# Editing a minibinder against a bacterial mobile element protein

Target, a mobile element protein from bacteria: MITLGAQTQVYLAAGATDMRKQIDGLAALVVDVLEADPFSSQVFVFCNRARDKLKILVWQHNGFWLWYRRLERERFWWPMSASEGPVKLSAREFQWLLDGLDPTRVQAHQRADFDLI

Starting binder: MISKRKVVTVDNLKEADKEISKLMEEVEEEVEEAKKKLKKSKRYPIPEEIVFGIFLKDNGGKITVIIDYQYEEVDN

A model of the two together, with the target as the first chain:
């Protein structure tokens, strides 16, 4: 399981991503579409059109990690509009997304006081 | 819980992506077979997710792809 530091910035690639892409293909999207550095140790996240498949790309130490999660019956909340650009989440907000929540609704209702793990 | 590791060595990232795609398809088929066994037994809930950890390491002009994956299987 991936472990995120409290200072980690998570970047969602809004819209659908072709899940046939793996490390090389997704790193190219980080450069070309998100205009970001895939070696920055920031976390980059991609989701398919059906929103049942999610890939996480992160550089750590001397290699890339690619995490893949597939849901059997539910779908991730995902920003599908290309006009929104990359969506930035904290590690806590991303954990809410992984738990199946809408991180914008949870943030609005719950938290200045919640400690981050 | 089933936990497995596969390791391959490739020359570049494009070849790494091809190997990752091949191994992911194999694992997804393996998980589908395990789900059929789970349904027949009715002993455990159907798995809700498949998790892969894939790591690339550059070893002096070669890239080592390490794929760790996990899923639930019926205990028989």
């Amino acid at each position: 399981m991936i472990t995120l530091g409290a200072q980690t910035q998570v970047y969602l690639a809004a819209g659908a991503t072709d899940m046939r892409k793996q490390i090389d293909g997704l790193a190219a999207l980080v450069v070309d579409v998100l205009e970001a550095d895939p070696f920055s140790s920031q976390v980059f996240v991609f989701c398919n059109r059906a929103r049942d498949k999610l890939k996480i790309l992160v550089w750590q130490h001397n290699g890339f990690w690619l995490w893949y999660r597939r849901l059997e019956r539910e779908r991730f909340w995902w920003p599908m509009s290309a006009s929104e650009g990359p969506v930035k989440l904290s590690a806590r907000e991303f954990q809410w997304l992984l738990d199946g929540l809408d991180p914008t609704r949870v943030q609005a209702h719950q938290r200045a006081d919640f400690d981050l793990i | 819980m089933i936990s497995k590791r596969k390791v391959v060595t490739v020359d570049n990232l494009k070849e790494a992506d091809k190997e990752i795609s091949k191994l992911m398809e194999e694992v997804e088929e393996e998980v589908e077979e395990a789900k059929k066994k789970l349904k027949k037994s009715k002993r455990y809930p159907i798995p809700e997710e498949i998790v892969f950890g894939i790591f690339l390491k550059d070893n002096g002009g070669k890239i080592t792809v390490i794929i760790d994956y996990q899923y639930e299987e019926v205990d028989n």

All structures and binding outcomes here are computed predictions, not measurements.

## F55L

The starting binder is the first incumbent, the best design so far. Its F55, in strand 2, rests against target G63 and W65. Relative to the incumbent, F55L is likely neutral for binding. Leucine touches target F64 instead, suggesting that the ring is dispensable. F55 stays.

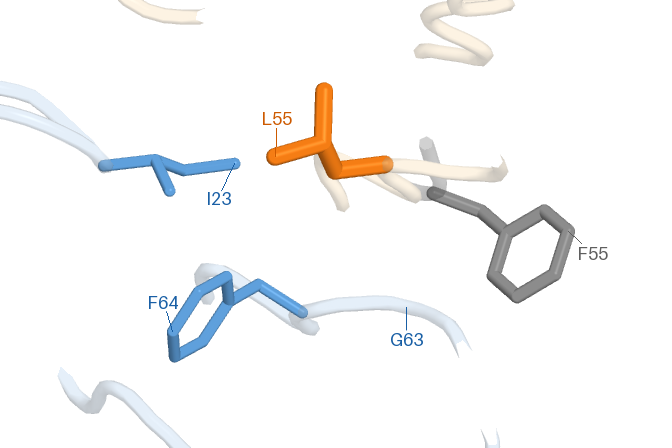
F55L near target I23, G63 and F64, with the old binder overlaid on the new pose (old side chain gray, new orange, target blue). These views use one predicted model apiece and draw its polar contacts as dashes; the description keeps to bonds found in a majority of the models.

## D17I

Binder D17, in helix 1, touches target Q22, I23 and D24 and hydrogen-bonds to the backbone of I23, D24 and G25, despite D24's like charge. Note: D17I is expected to weaken the complex greatly. The mutant has no reliable pose, probably because isoleucine's side chain cannot accept hydrogen bonds. D17 stays.

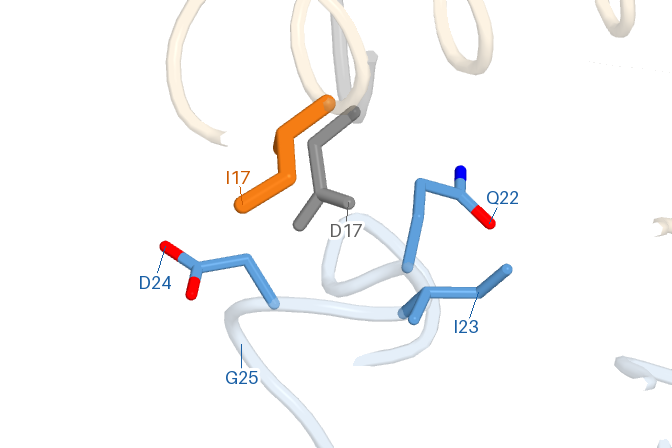
D17I overlaid on the earlier pose, beside target Q22 to G25.

## D17E

This edit lengthens the same backbone-binding side chain by one carbon, keeping its charge. Carrying D17E, the binder is predicted to attach less firmly. Glutamate touches target Q22 and D24 but loses the hydrogen bonds. Binder L13 also leaves target D24, while binder V51 gains target R69. Reach seems to matter as well as charge, and the edit is dropped.

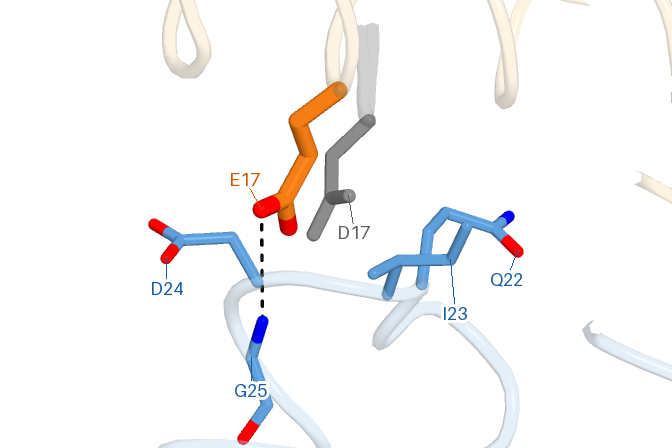
D17E beside target Q22 to G25.

## E32R

Binder E32, in helix 1, forms a salt bridge with target R70 and lies near the like-charged target E72. E32R is likely to make little difference to binding. Arginine finds no lasting partner, so the bridge may be worth little, or relief from repulsion may offset its loss. E32 stays.

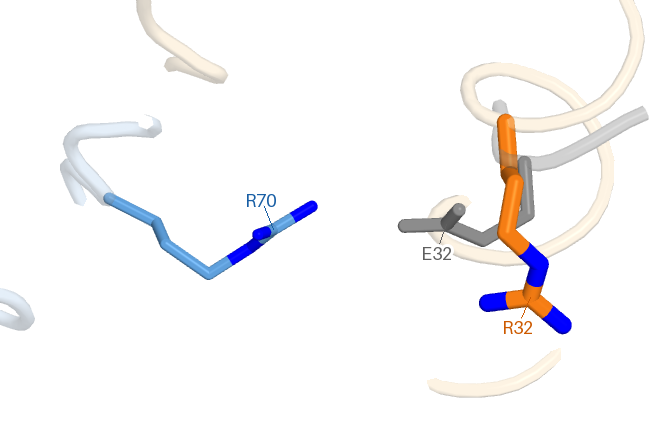
E32R with target R70.

## D17H

Histidine replaces the binder aspartate that bonds to the target backbone at I23 to G25. Note: D17H is expected to leave the complex much weaker. No dependable pose emerges. Although histidine can hydrogen-bond, its ring probably cannot reproduce a compact carboxylate's geometry. The incumbent stands.

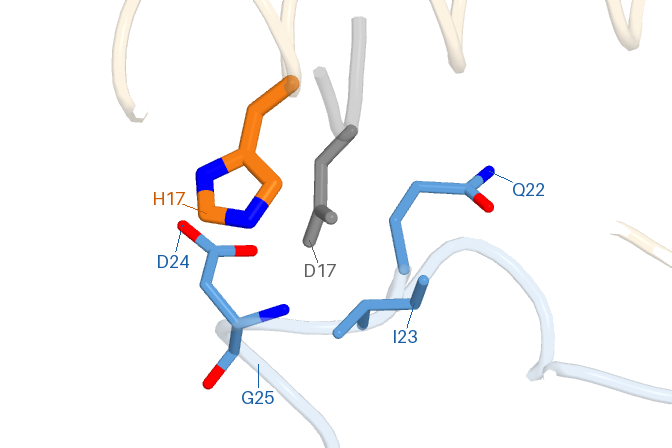
D17H with target Q22 to G25.

## I20E

Binder I20, in helix 1, lies against target Q22 and I23. With I20E, the binder is predicted to hold far less firmly. The mutant cannot be placed with confidence, plausibly because a charge is costly against the nonpolar target I23. I20 stays.

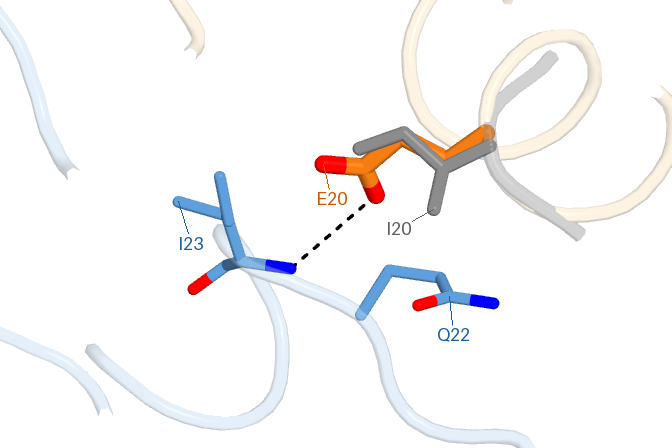
I20E beside target Q22 and I23.

## L56H

Binder L56, in strand 2, touches target I23 and makes a backbone hydrogen bond with target F64. L56H is likely neutral for binding. Histidine pairs its backbone with target N62 instead, and binder F55 loses target G63. This end of the strand appears adaptable, but L56 stays.

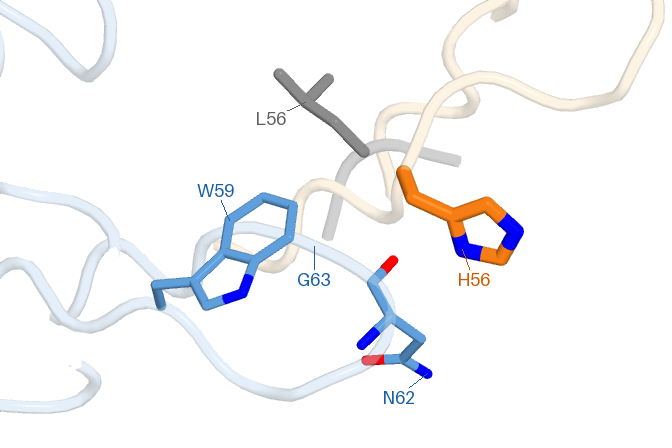
L56H near target W59, N62 and G63, with the old binder overlaid on the new pose.

## I20S

Small, polar serine replaces the binder isoleucine that meets target Q22 and I23. Note: I20S is expected to weaken the complex. Serine keeps no consistent contact, presumably offering too little nonpolar surface. The edit is discarded.

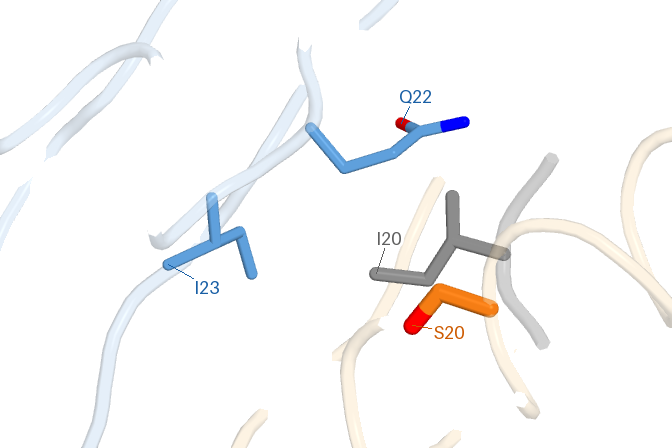
I20S with target Q22 and I23.

## F55W

This edit enlarges the binder ring lying against target G63 and W65. Carrying F55W, the binder is predicted to attach about as firmly. Tryptophan retains only the W65 contact. With leucine also tolerated, size seems unimportant here. The incumbent is unchanged.

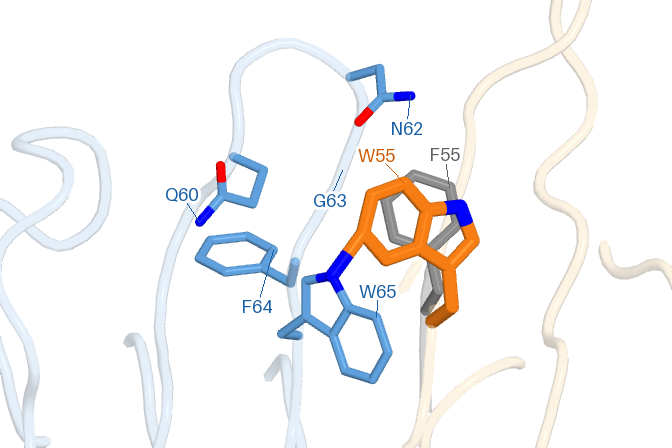
F55W among target Q60 and N62 to W65.

## Y44K

Binder Y44 sits in a loop and has no persistent contact with the target. Y44K is likely beneficial for binding. Lysine has no such contact either, so the interface does not explain the gain. This mutant becomes the incumbent.

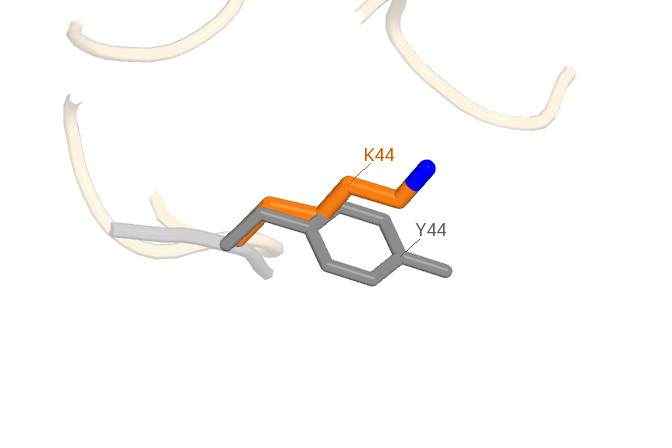
Y44K, with no target residue close enough to draw.

## I50L

Binder I50, in strand 2, lies against target R70 and pairs with its backbone. Note: I50L is expected to strengthen the complex. Leucine keeps both interactions, and its different branching may fit better along the arginine's aliphatic stem. The new incumbent carries Y44K and I50L.

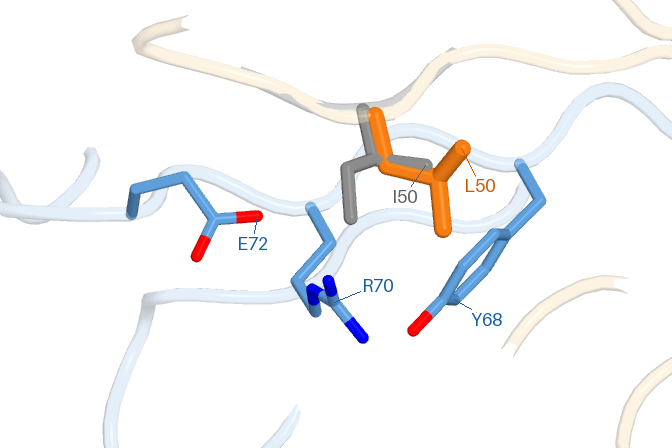
I50L near target Y68, R70 and E72.

## I54M

Binder I54, mid-strand, meets target L66 through both packing and a backbone hydrogen bond. With I54M, the binder is predicted to attach far less firmly. Methionine preserves both interactions, while binder K35 gains packing with target E72 and binder E49 loses target L71. These shifts hardly explain the drop; perhaps β-branched isoleucine steadies the strand better. I54 stays.

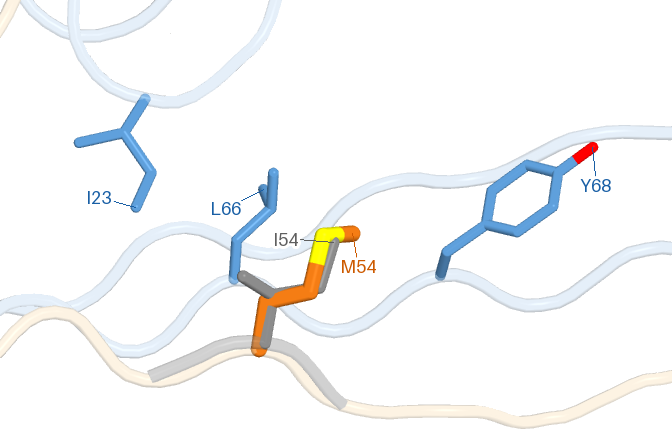
I54M near target I23, L66 and Y68.

## F52M

Binder F52, also in strand 2, leans on target Y68 and hydrogen-bonds to its backbone. F52M is likely very detrimental to binding. Both interactions survive, so the contacts alone give no reason. A flexible chain may simply match tyrosine less well than a flat ring does. F52 stays.

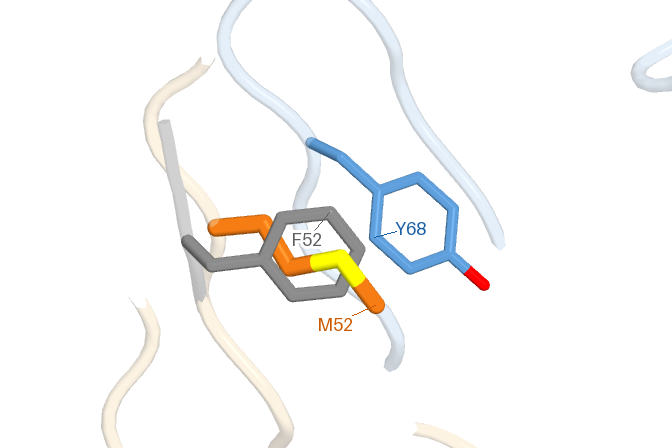
F52M beside target Y68.

## L50A

Alanine shortens binder L50, which packs and pairs with target R70. Note: L50A is expected to weaken the complex severely. Alanine loses both interactions and only grazes target Y68, and binder F55 loses target F64. Side-chain bulk probably helps keep the strands paired. L50 is retained.

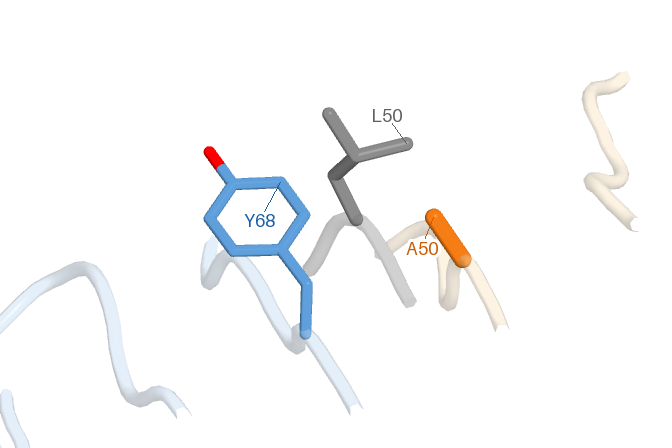
L50A near target Y68, with the old binder overlaid on the new pose.

## D17Y

Tyrosine takes the place of the binder aspartate bonded to the target backbone at I23 to G25. Carrying D17Y, the binder is predicted to attach much less firmly. Its placement becomes uncertain. The results for every substitution here suggest that this helical stretch of backbone needs a short hydrogen-bond acceptor. D17 stays.

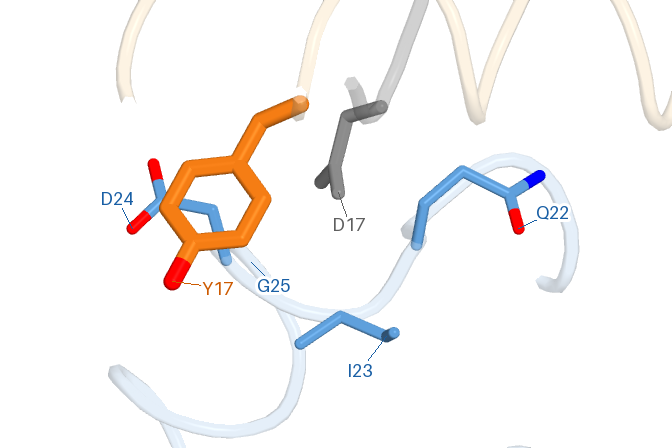
D17Y with target Q22 to G25.

## F52N

A small amide replaces the binder ring at target Y68, where the backbones also pair. F52N is likely to harm binding greatly. Asparagine loses Y68 and merely brushes target W67. Binder M24 leaves target K55, and binder E48 and E32 part from target E72, although binder D17 gains a hydrogen bond to target Q22's backbone. As with methionine, the missing ring is a plausible cause. The edit is rejected.

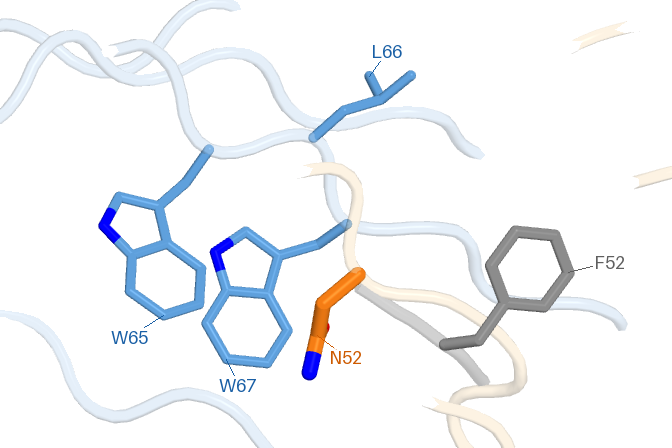
F52N near target W65, L66 and W67, with the old binder overlaid on the new pose.

## I20W

Tryptophan adds bulk where binder I20 meets target Q22 and I23. Note: I20W is expected to weaken the complex sharply. No convincing pose is found, perhaps because the ring does not fit. Together with serine and glutamate, this points to a medium-sized nonpolar site. I20 stays.

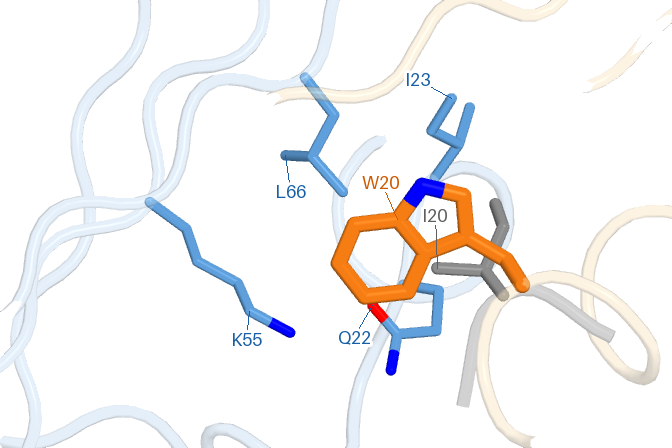
I20W among target Q22, I23, K55 and L66.

## E32D

This edit shortens binder E32, which bridges to target R70 near target E72. Carrying E32D, the binder is predicted to attach more firmly. Aspartate keeps the bridge and the like-charged neighbor. Binder E28 gains packing against target Y68, and binder K35 no longer sits near the like-charged target R70. Since arginine was tolerated here, these nearby adjustments may matter more than the bridge itself. E32D is carried forward.

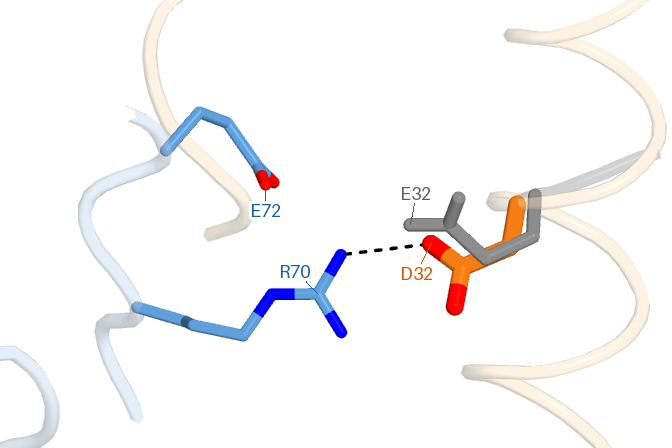
E32D beside target R70 and E72.

## The final design

The best design combines Y44K, I50L and E32D. It has a confidently modelled interface and is predicted to bind far better than the start.

Final binder: MISKRKVVTVDNLKEADKEISKLMEEVEEEVDEAKKKLKKSKRKPIPEELVFGIFLKDNGGKITVIIDYQYEEVDN

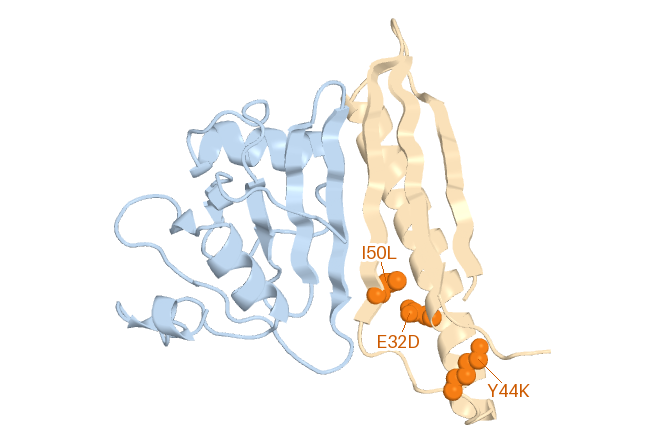
The final complex, with the target pale blue, the binder pale orange and the changed side chains as orange spheres.

## What this target wants

The predictions favor a binder that sets a helix against target Q22 to G25 and pairs a strand with target F64 to E72.

On the binder helix, they favor aspartate at 17 to engage the target backbone; even glutamate falls short. Position 20 suits isoleucine, whereas the charged, small and bulky replacements all fare worse. At 32, aspartate is preferred near target R70, though the salt bridge seems dispensable.

On the binder strand, they favor leucine at 50 against target R70, phenylalanine at 52 against target Y68, and isoleucine at 54 against target L66. Avoid alanine at 50, asparagine at 52, and methionine at 52 or 54: staying hydrophobic is not enough. Binder positions 55 and 56 tolerate the changes tried, and lysine is favored at 44 despite having no lasting contact with the target.